# Nanobody substitutions against a NUDIX domain-containing protein

The target, a NUDIX domain-containing protein: MLPVLRLAPRGVEAGAGGDPGDADGMTDPEGLAREGEAYEFRDERSQDWLLSWHSPELPPPEGTRHGSDGICFTPDGSVVLVTQQGTAWEYPGGRPEGDEEWRATLVREVLEEACAVVRSATLLGYSRSVCLKGEEAGLVLVRALWCADVGLKPWRPQHETTGRMVVHPEEVLGRVRNTCEPIDRRAFHEALVARGLA

The starting nanobody, numbered sequentially: EVQLVESGGGLVQPGGSLRLSCVGSGRTSDILLTGWYRQAPGQEPEFLARILNTGKTKYADSVKGRFTISRDLAKSTVYLQMDYLKPEDTAVYYCNAVELYSTEFAWGQGTQVTVSS

In silico complex, binder last:
Amino acid sequence: MLPVLRLAPRGVEAGAGGDPGDADGMTDPEGLAREGEAYEFRDERSQDWLLSWHSPELPPPEGTRHGSDGICFTPDGSVVLVTQQGTAWEYPGGRPEGDEEWRATLVREVLEEACAVVRSATLLGYSRSVCLKGEEAGLVLVRALWCADVGLKPWRPQHETTGRMVVHPEEVLGRVRNTCEPIDRRAFHEALVARGLA
Amino acid sequence: EVQLVESGGGLVQPGGSLRLSCVGSGRTSDILLTGWYRQAPGQEPEFLARILNTGKTKYADSVKGRFTISRDLAKSTVYLQMDYLKPEDTAVYYCNAVELYSTEFAWGQGTQVTVSS
Repeated sequence: MLPVLRLAPRGVEAGAGGDPGDADGMTDPEGLAREGEAYEFRDERSQDWLLSWHSPELPPPEGTRHGSDGICFTPDGSVVLVTQQGTAWEYPGGRPEGDEEWRATLVREVLEEACAVVRSATLLGYSRSVCLKGEEAGLVLVRALWCADVGLKPWRPQHETTGRMVVHPEEVLGRVRNTCEPIDRRAFHEALVARGLA
Repeated sequence: EVQLVESGGGLVQPGGSLRLSCVGSGRTSDILLTGWYRQAPGQEPEFLARILNTGKTKYADSVKGRFTISRDLAKSTVYLQMDYLKPEDTAVYYCNAVELYSTEFAWGQGTQVTVSS
């Protein structure tokens, strides 16, 4: 019995993450992470993480291959979210099994967690997480982020996920669990670009 | 690929000040974070301060208000200004860096700070 890990390590957030109406926020497209910049996140176990976003045009950054996550679109353009506990909604995804490559992990996890079949997938980039302080200090974890076209199968959950929903793209950032906002916003922005919607 | 060299340590009286420097060479544009730590004999290393490549800083509670981290990007140098020094601040001070393309932290060789009581 292994827990399904999310896009980035989760943690306890102190205070507001960003300032609404900031002029820099208006000139920075929606507070998106920029390649080469570092962002901090404190997880639920009070561990401090350093996150960065990495372009899909380059090889994956160095670190432990930690899994794949999918921003999965149905044929009508809705986005699939899943939940393990009914209170936090996430993109389907998880850790590799055996020697799976990044895309194989995505395909398997989307089928298992979301009861959905990946028909095509585009790599959006990687998030890299470095644990600076805590029990996992020194870990360097890499997750691949994908935009996927999926077909839904009947909902028949078989393990940790207890719910599936589809939402309009404009609802996604308000529904999906935030971990590190600049990284979360970058990943979704790239999915919209890949779909021709941004 | 990044090498770090600390300097600026020495002997200082209680209440005095020192400024430490951490000079980077090599692929310094790949540095995401530079931090300062210290280690006294027989103790575990203690985090003091760090600065992200965006300029955002964080301090340990034990030094907040007395220590200030800053940087000069043109010189690839990160500073630790230490004010109101106490005998308890006596330690070897290290800088480190987290690099975009390395899974190991880069560390300097350390510089001794001694606050005589």

All structures and binding outcomes here are computed, not measured.

## Trial 1: L32I+K58R+T103F

In the starting template, binder Leu32 rests against target Leu50, Lys58 forms a salt bridge with target Asp48, and Thr103 contacts target Glu62 and Val140. For this variant, we'd expect weaker binding than the template's. No reliable pose emerges, so the responsible substitution is unclear.

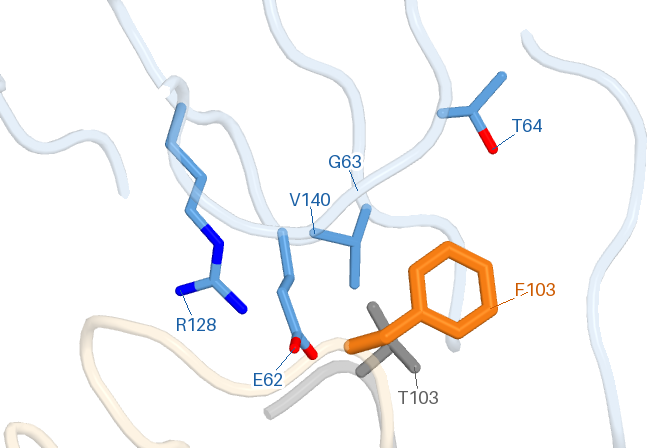
T103F near target Glu62, Arg128 and Val140, with the old side chain gray, the new one orange and target residues blue. Each close-up shows one of several predicted models, with close polar atoms joined by dashes; only those that persist from model to model count as bonds in the text.

## Trial 2: L100I+Y101H

In CDR3, Leu100 lies against target His54 and hydrogen-bonds through its backbone to target Arg128, while Tyr101 grazes target Leu58 and Glu62. The pair likely makes a better binder, and becomes the template. Ile100 keeps both contacts and His101 stays peripheral. The pose shifts and binder Trp107 meets target Leu5, which may explain the gain.

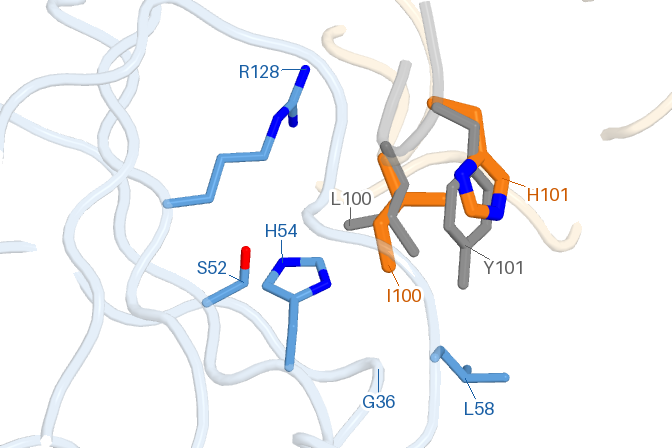
L100I+Y101H near target His54, Leu58 and Arg128.

## Trial 3: L32I+L33K

Both CDR1 leucines touch target Leu50; Leu32 also reaches target Ala38, and Leu33 target Leu132. Predicted affinity falls sharply relative to the template. The pose is uncertain, but placing a charged lysine against two leucines is a plausible cost.

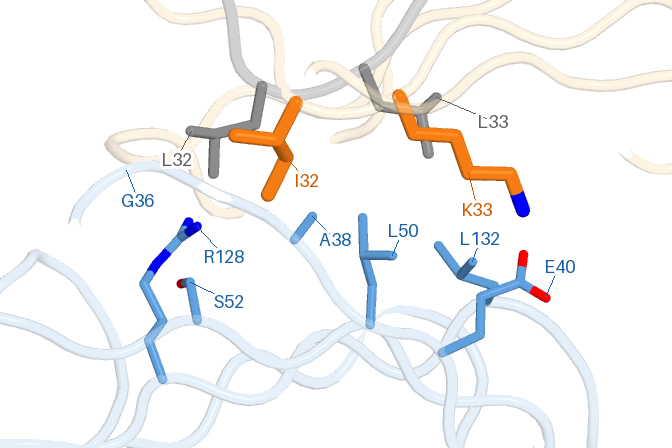
L32I+L33K near target Ala38, Leu50 and Leu132.

## Trial 4: L33S+T103P

Binder Leu33 spans target Leu50 and Leu132, and Thr103 sits against target Glu62 and Val140. This pair is predicted to weaken the interaction. Ser33 retains only Leu50, Pro103 merely brushes its neighbours, and binder Trp107 leaves target Leu5. Reduced packing at either position could be responsible.

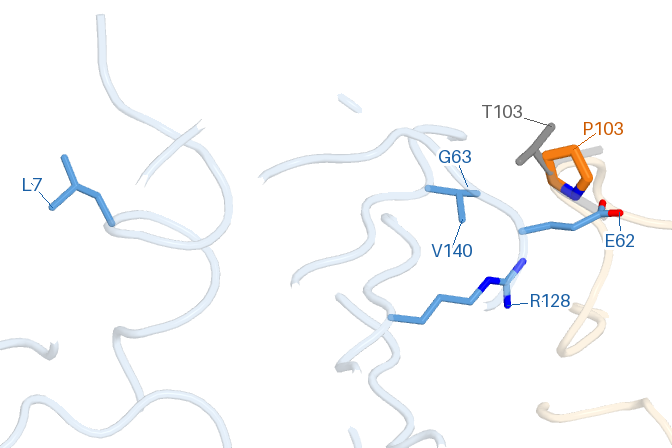
T103P near target Glu62, Arg128 and Val140.

## Trial 5: V98L

Val98 in CDR3 contacts Leu50 and Val130 on the target's strands. The variant is modelled as a poorer binder than the template. Leu98 keeps only Val130, and the pose moves, costing binder Leu33, Glu99 and Phe105 contacts. The longer side chain probably fits badly here, although it is still hydrophobic.

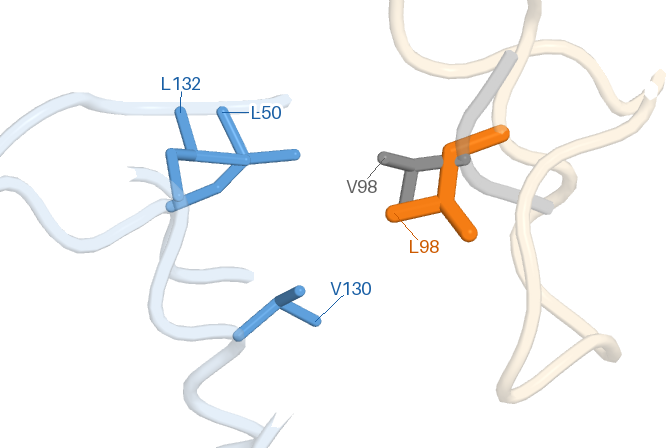
V98L near target Leu50, Val130 and Leu132.

## Trial 6: K58D+I100A

Binder Lys58 lightly touches target Asp22, Glu40 and Asp48, while Ile100 contacts target His54 and Arg128. We'd expect far weaker binding than the template's. The variant cannot be placed with confidence. Aspartate may be repelled by the acidic patch, and alanine may be too short to reach His54.

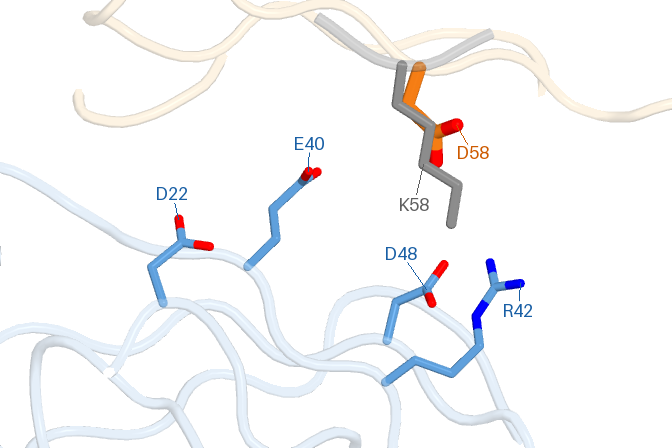
K58D near target Asp22, Glu40, Arg42 and Asp48.

## Trial 7: L52P+E99T+I100V

Leu52 in CDR2 leans on target Glu40. Binder Glu99 and Ile100 make backbone hydrogen bonds to target Arg128, with Ile100 also against target His54. The combination is likely a better binder, and becomes the template.

Thr99 keeps its bond, while Pro52 and Val100 make only glancing contacts. Binder Thr54 gains a hydrogen bond to the target's Ala38 backbone and packing against Tyr39. This closer fit of CDR2 may outweigh the packing lost by binder Leu32 and Phe105, though no single substitution can be credited.

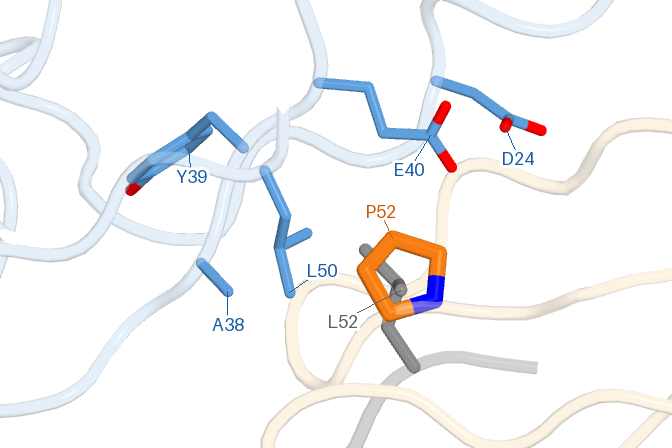
L52P near target Ala38, Tyr39 and Glu40.

## Trial 8: L32Q

Binder Leu32 now only skims target Gly36, Ala38, Leu50, Ser52 and Arg128. Computed affinity increases greatly with L32Q, and this variant becomes the template. Gln32 hydrogen-bonds to the target's Gly36 backbone, Ser52 and Arg128. Its amide can both donate and accept hydrogen bonds, so it probably satisfies polar groups that leucine cannot.

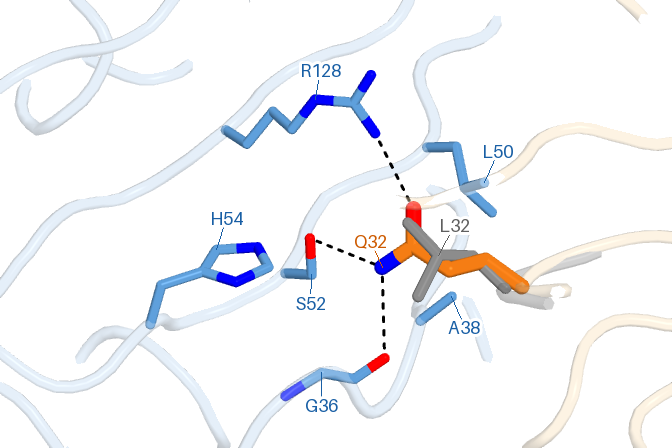
L32Q near target Gly36, Ser52 and Arg128.

## Trial 9: T54K+V100N+S102G

Binder Thr54 engages the target from Glu37 to Tyr39, Val100 now rests on target His54, and the Ser102 backbone bonds to target Arg128. These substitutions are predicted to weaken the interaction severely. With no dependable pose, crowding by lysine, lost nonpolar packing and a floppier CDR3 all remain possible causes.

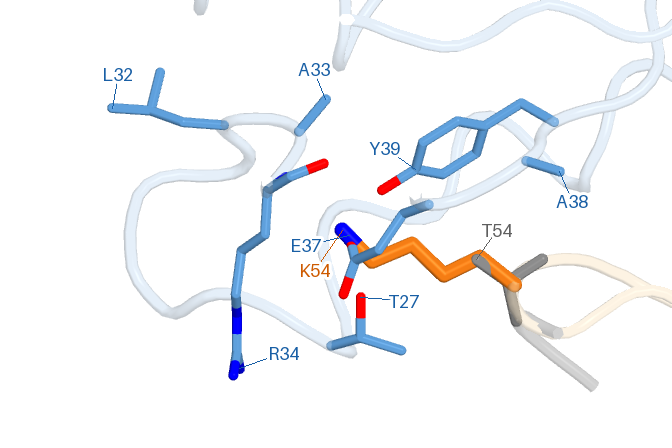
T54K, overlaid on the template's pose, near target Glu37, Ala38 and Tyr39.

## Trial 10: Q32L+T99E+V100A

Binder Gln32 bonds to target Gly36, Ser52 and Arg128, the Thr99 backbone also bonds to Arg128, and Val100 touches target His54. The variant is modelled as a badly compromised binder. Leu32 trades the hydrogen bonds for packing on target Ala38 and Leu50, Glu99 keeps the backbone bond, and Ala100 loses His54. Given trial 8, removing the amide probably explains much of the drop.

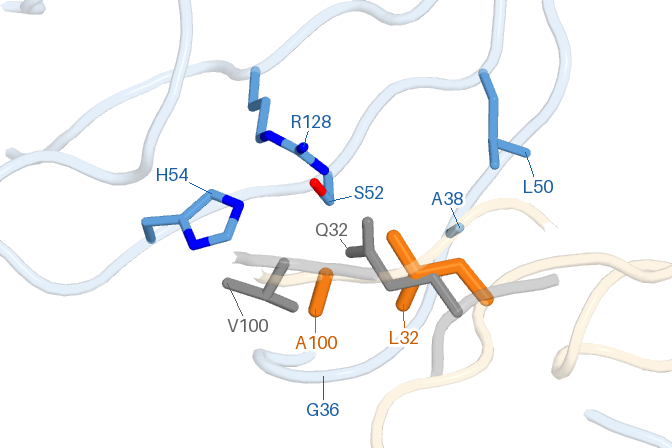
Q32L+V100A near target Leu50, Ser52, His54 and Arg128.

## Trial 11: R50K

Arg50 in CDR2 forms salt bridges with target Glu40 and Asp48 and lies against target Leu132. For R50K, we'd expect much weaker binding than the template's. Lys50 holds only Glu40. Charge alone seems insufficient: arginine's longer reach and broad guanidinium group likely let it engage both carboxylates.

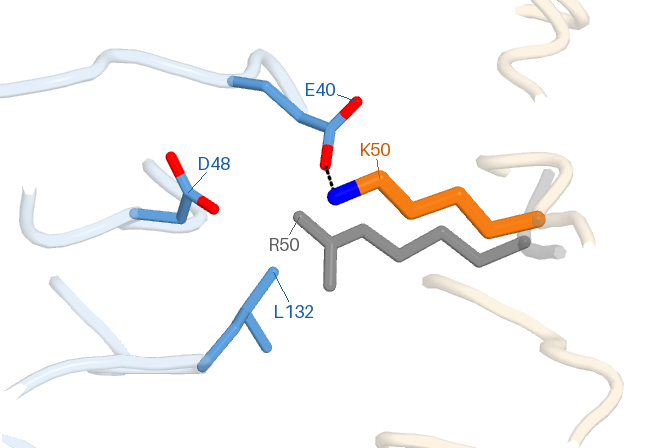
R50K near target Glu40, Asp48 and Leu132.

## Trial 12: Q32N+N53S+T54D

Binder Gln32, Asn53 and Thr54 all hydrogen-bond to the target's loop backbone at Gly36 or Ala38. The result is likely a far poorer binder than the template, and its pose is unresolved. The shorter Asn32 and Ser53 may miss their partners, while Asp54 would bring negative charge near target Glu37.

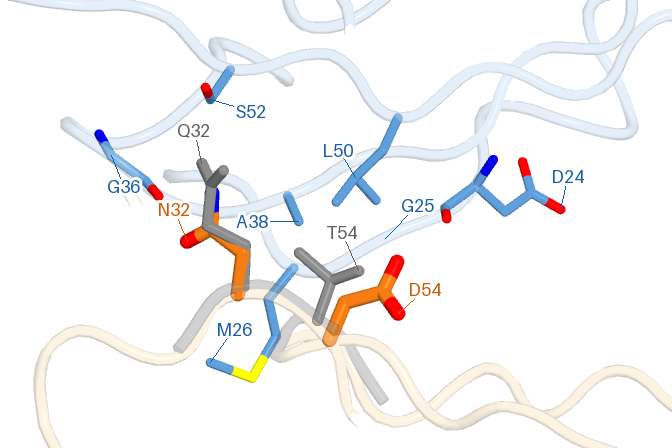
Q32N+T54D near target Asp24, Gly36, Ala38 and Ser52.

## Trial 13: P52Q+T99S

Binder Pro52 now sits against target Ala38, and the Thr99 backbone bonds to target Arg128. Predicted affinity drops steeply relative to the template. Ser99 keeps the bond, but Gln52 makes only faint contacts and the pose shifts. Binder Asn53 loses its packing on target Glu37, and Thr54 its hold on target Ala38 and Tyr39, suggesting that proline helps position CDR2.

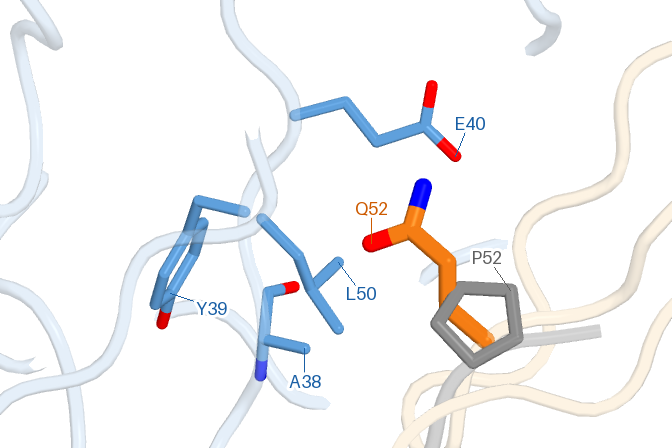
P52Q near target Ala38, Tyr39, Glu40 and Leu50.

## Trial 14: P52V+S102A+T103I

Binder Pro52 touches target Ala38, Ser102 bonds to target Arg128, and Thr103 meets target Glu62 and Val140. Together, the substitutions are expected to weaken the interaction greatly. Ala102 and Ile103 preserve their contacts, while Val52 rests on target Glu40 instead. Losing proline's rigidity may matter, but the contacts hardly explain so large a drop.

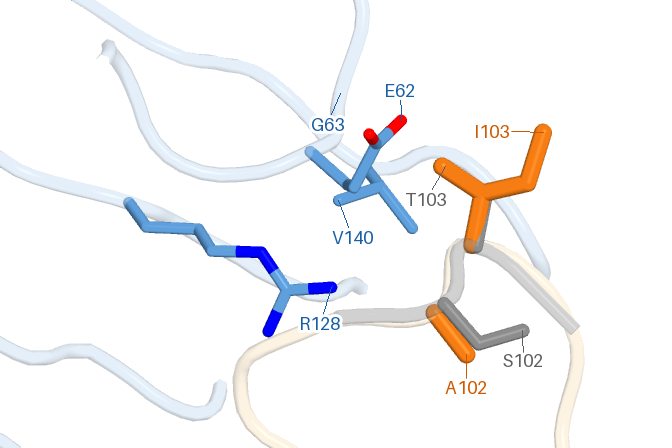
S102A+T103I near target Glu62, Arg128 and Val140.

## Trial 15: S102E

Binder Ser102 holds target Arg128 through its backbone. S102E is modelled as a weaker binder than the template. The bond survives, so the contacts give no explanation, though repulsion from target Glu62 is possible.

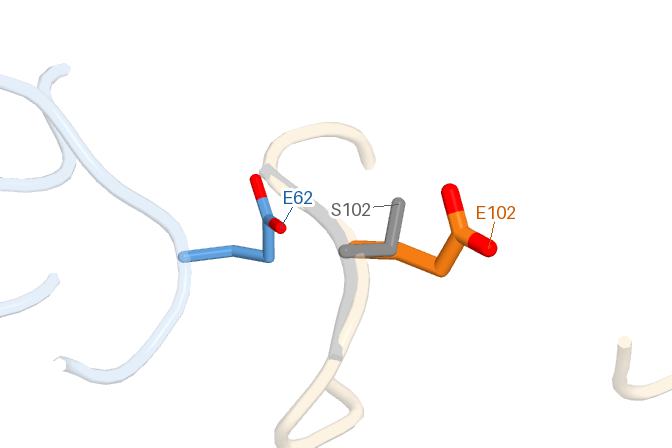
S102E near target Glu62.

## Trial 16: T99V+V100R+S102W

Binder Thr99 and Ser102 make backbone bonds to target Arg128, and Val100 contacts target His54. We'd expect binding far below the template's. No trustworthy pose results. The bulky arginine and tryptophan may crowd the loop, and Arg100 could be repelled by target Arg128.

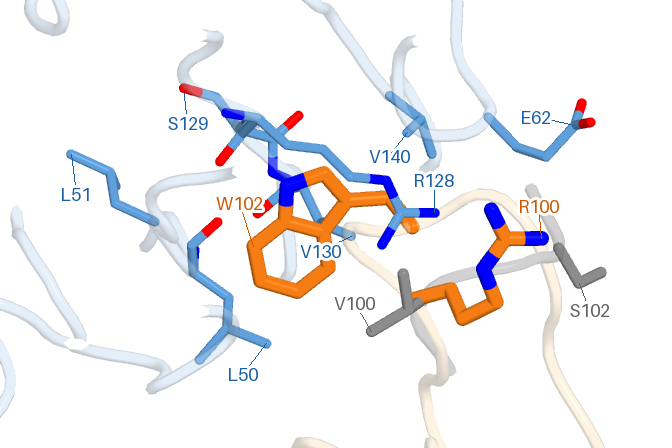
V100R+S102W, overlaid on the template's pose, near target Glu62, Arg128 and Val130.

## The final design

The best design is the template from trial 8, carrying L32Q+L52P+E99T+L100V+Y101H relative to the start. It is predicted to bind far better than the starting nanobody, with a confidently modelled interface.

Its sequence: EVQLVESGGGLVQPGGSLRLSCVGSGRTSDIQLTGWYRQAPGQEPEFLARIPNTGKTKYADSVKGRFTISRDLAKSTVYLQMDYLKPEDTAVYYCNAVTVHSTEFAWGQGTQVTVSS

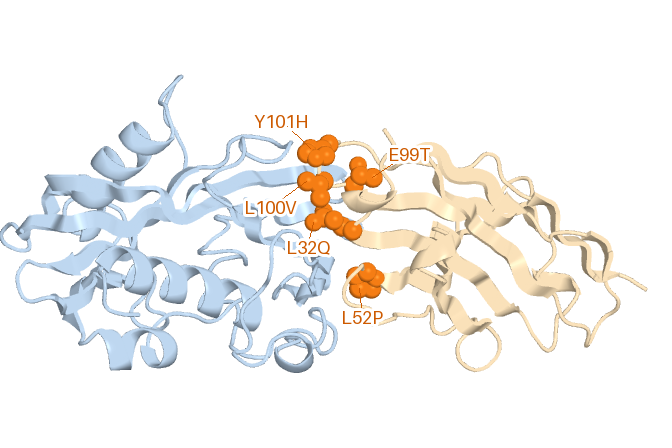
The final complex, with the target pale blue, the binder pale orange and side chains that differ from the start as orange spheres.

## What this target wants

The predictions favor a binder that pairs specific polar contacts with a fitted hydrophobic patch. Single substitutions give the clearest evidence. Position 32 favors glutamine, bonding to target Gly36, Ser52 and Arg128. Position 50 favors arginine, bridging target Glu40 and Asp48. Position 98 favors compact valine, which with binder Leu33 covers target Leu50, Val130 and Leu132.

Combined substitutions suggest, less firmly, keeping binder Pro52, Asn53 and Thr54 against the target stretch from Gly36 to Tyr39, and Lys58 near target Asp48. In CDR3, the predictions favor a branched nonpolar residue at 100 against target His54, threonine at 103, and a loop that offers backbone bonds from 99 and 102 to target Arg128.

They disfavor even the conservative R50K and V98L, as well as glutamate at 102. Polar residues at 33, acids at 54 or 58, and bulky side chains at 100 or 102 also look best avoided, although each is tested only alongside other substitutions.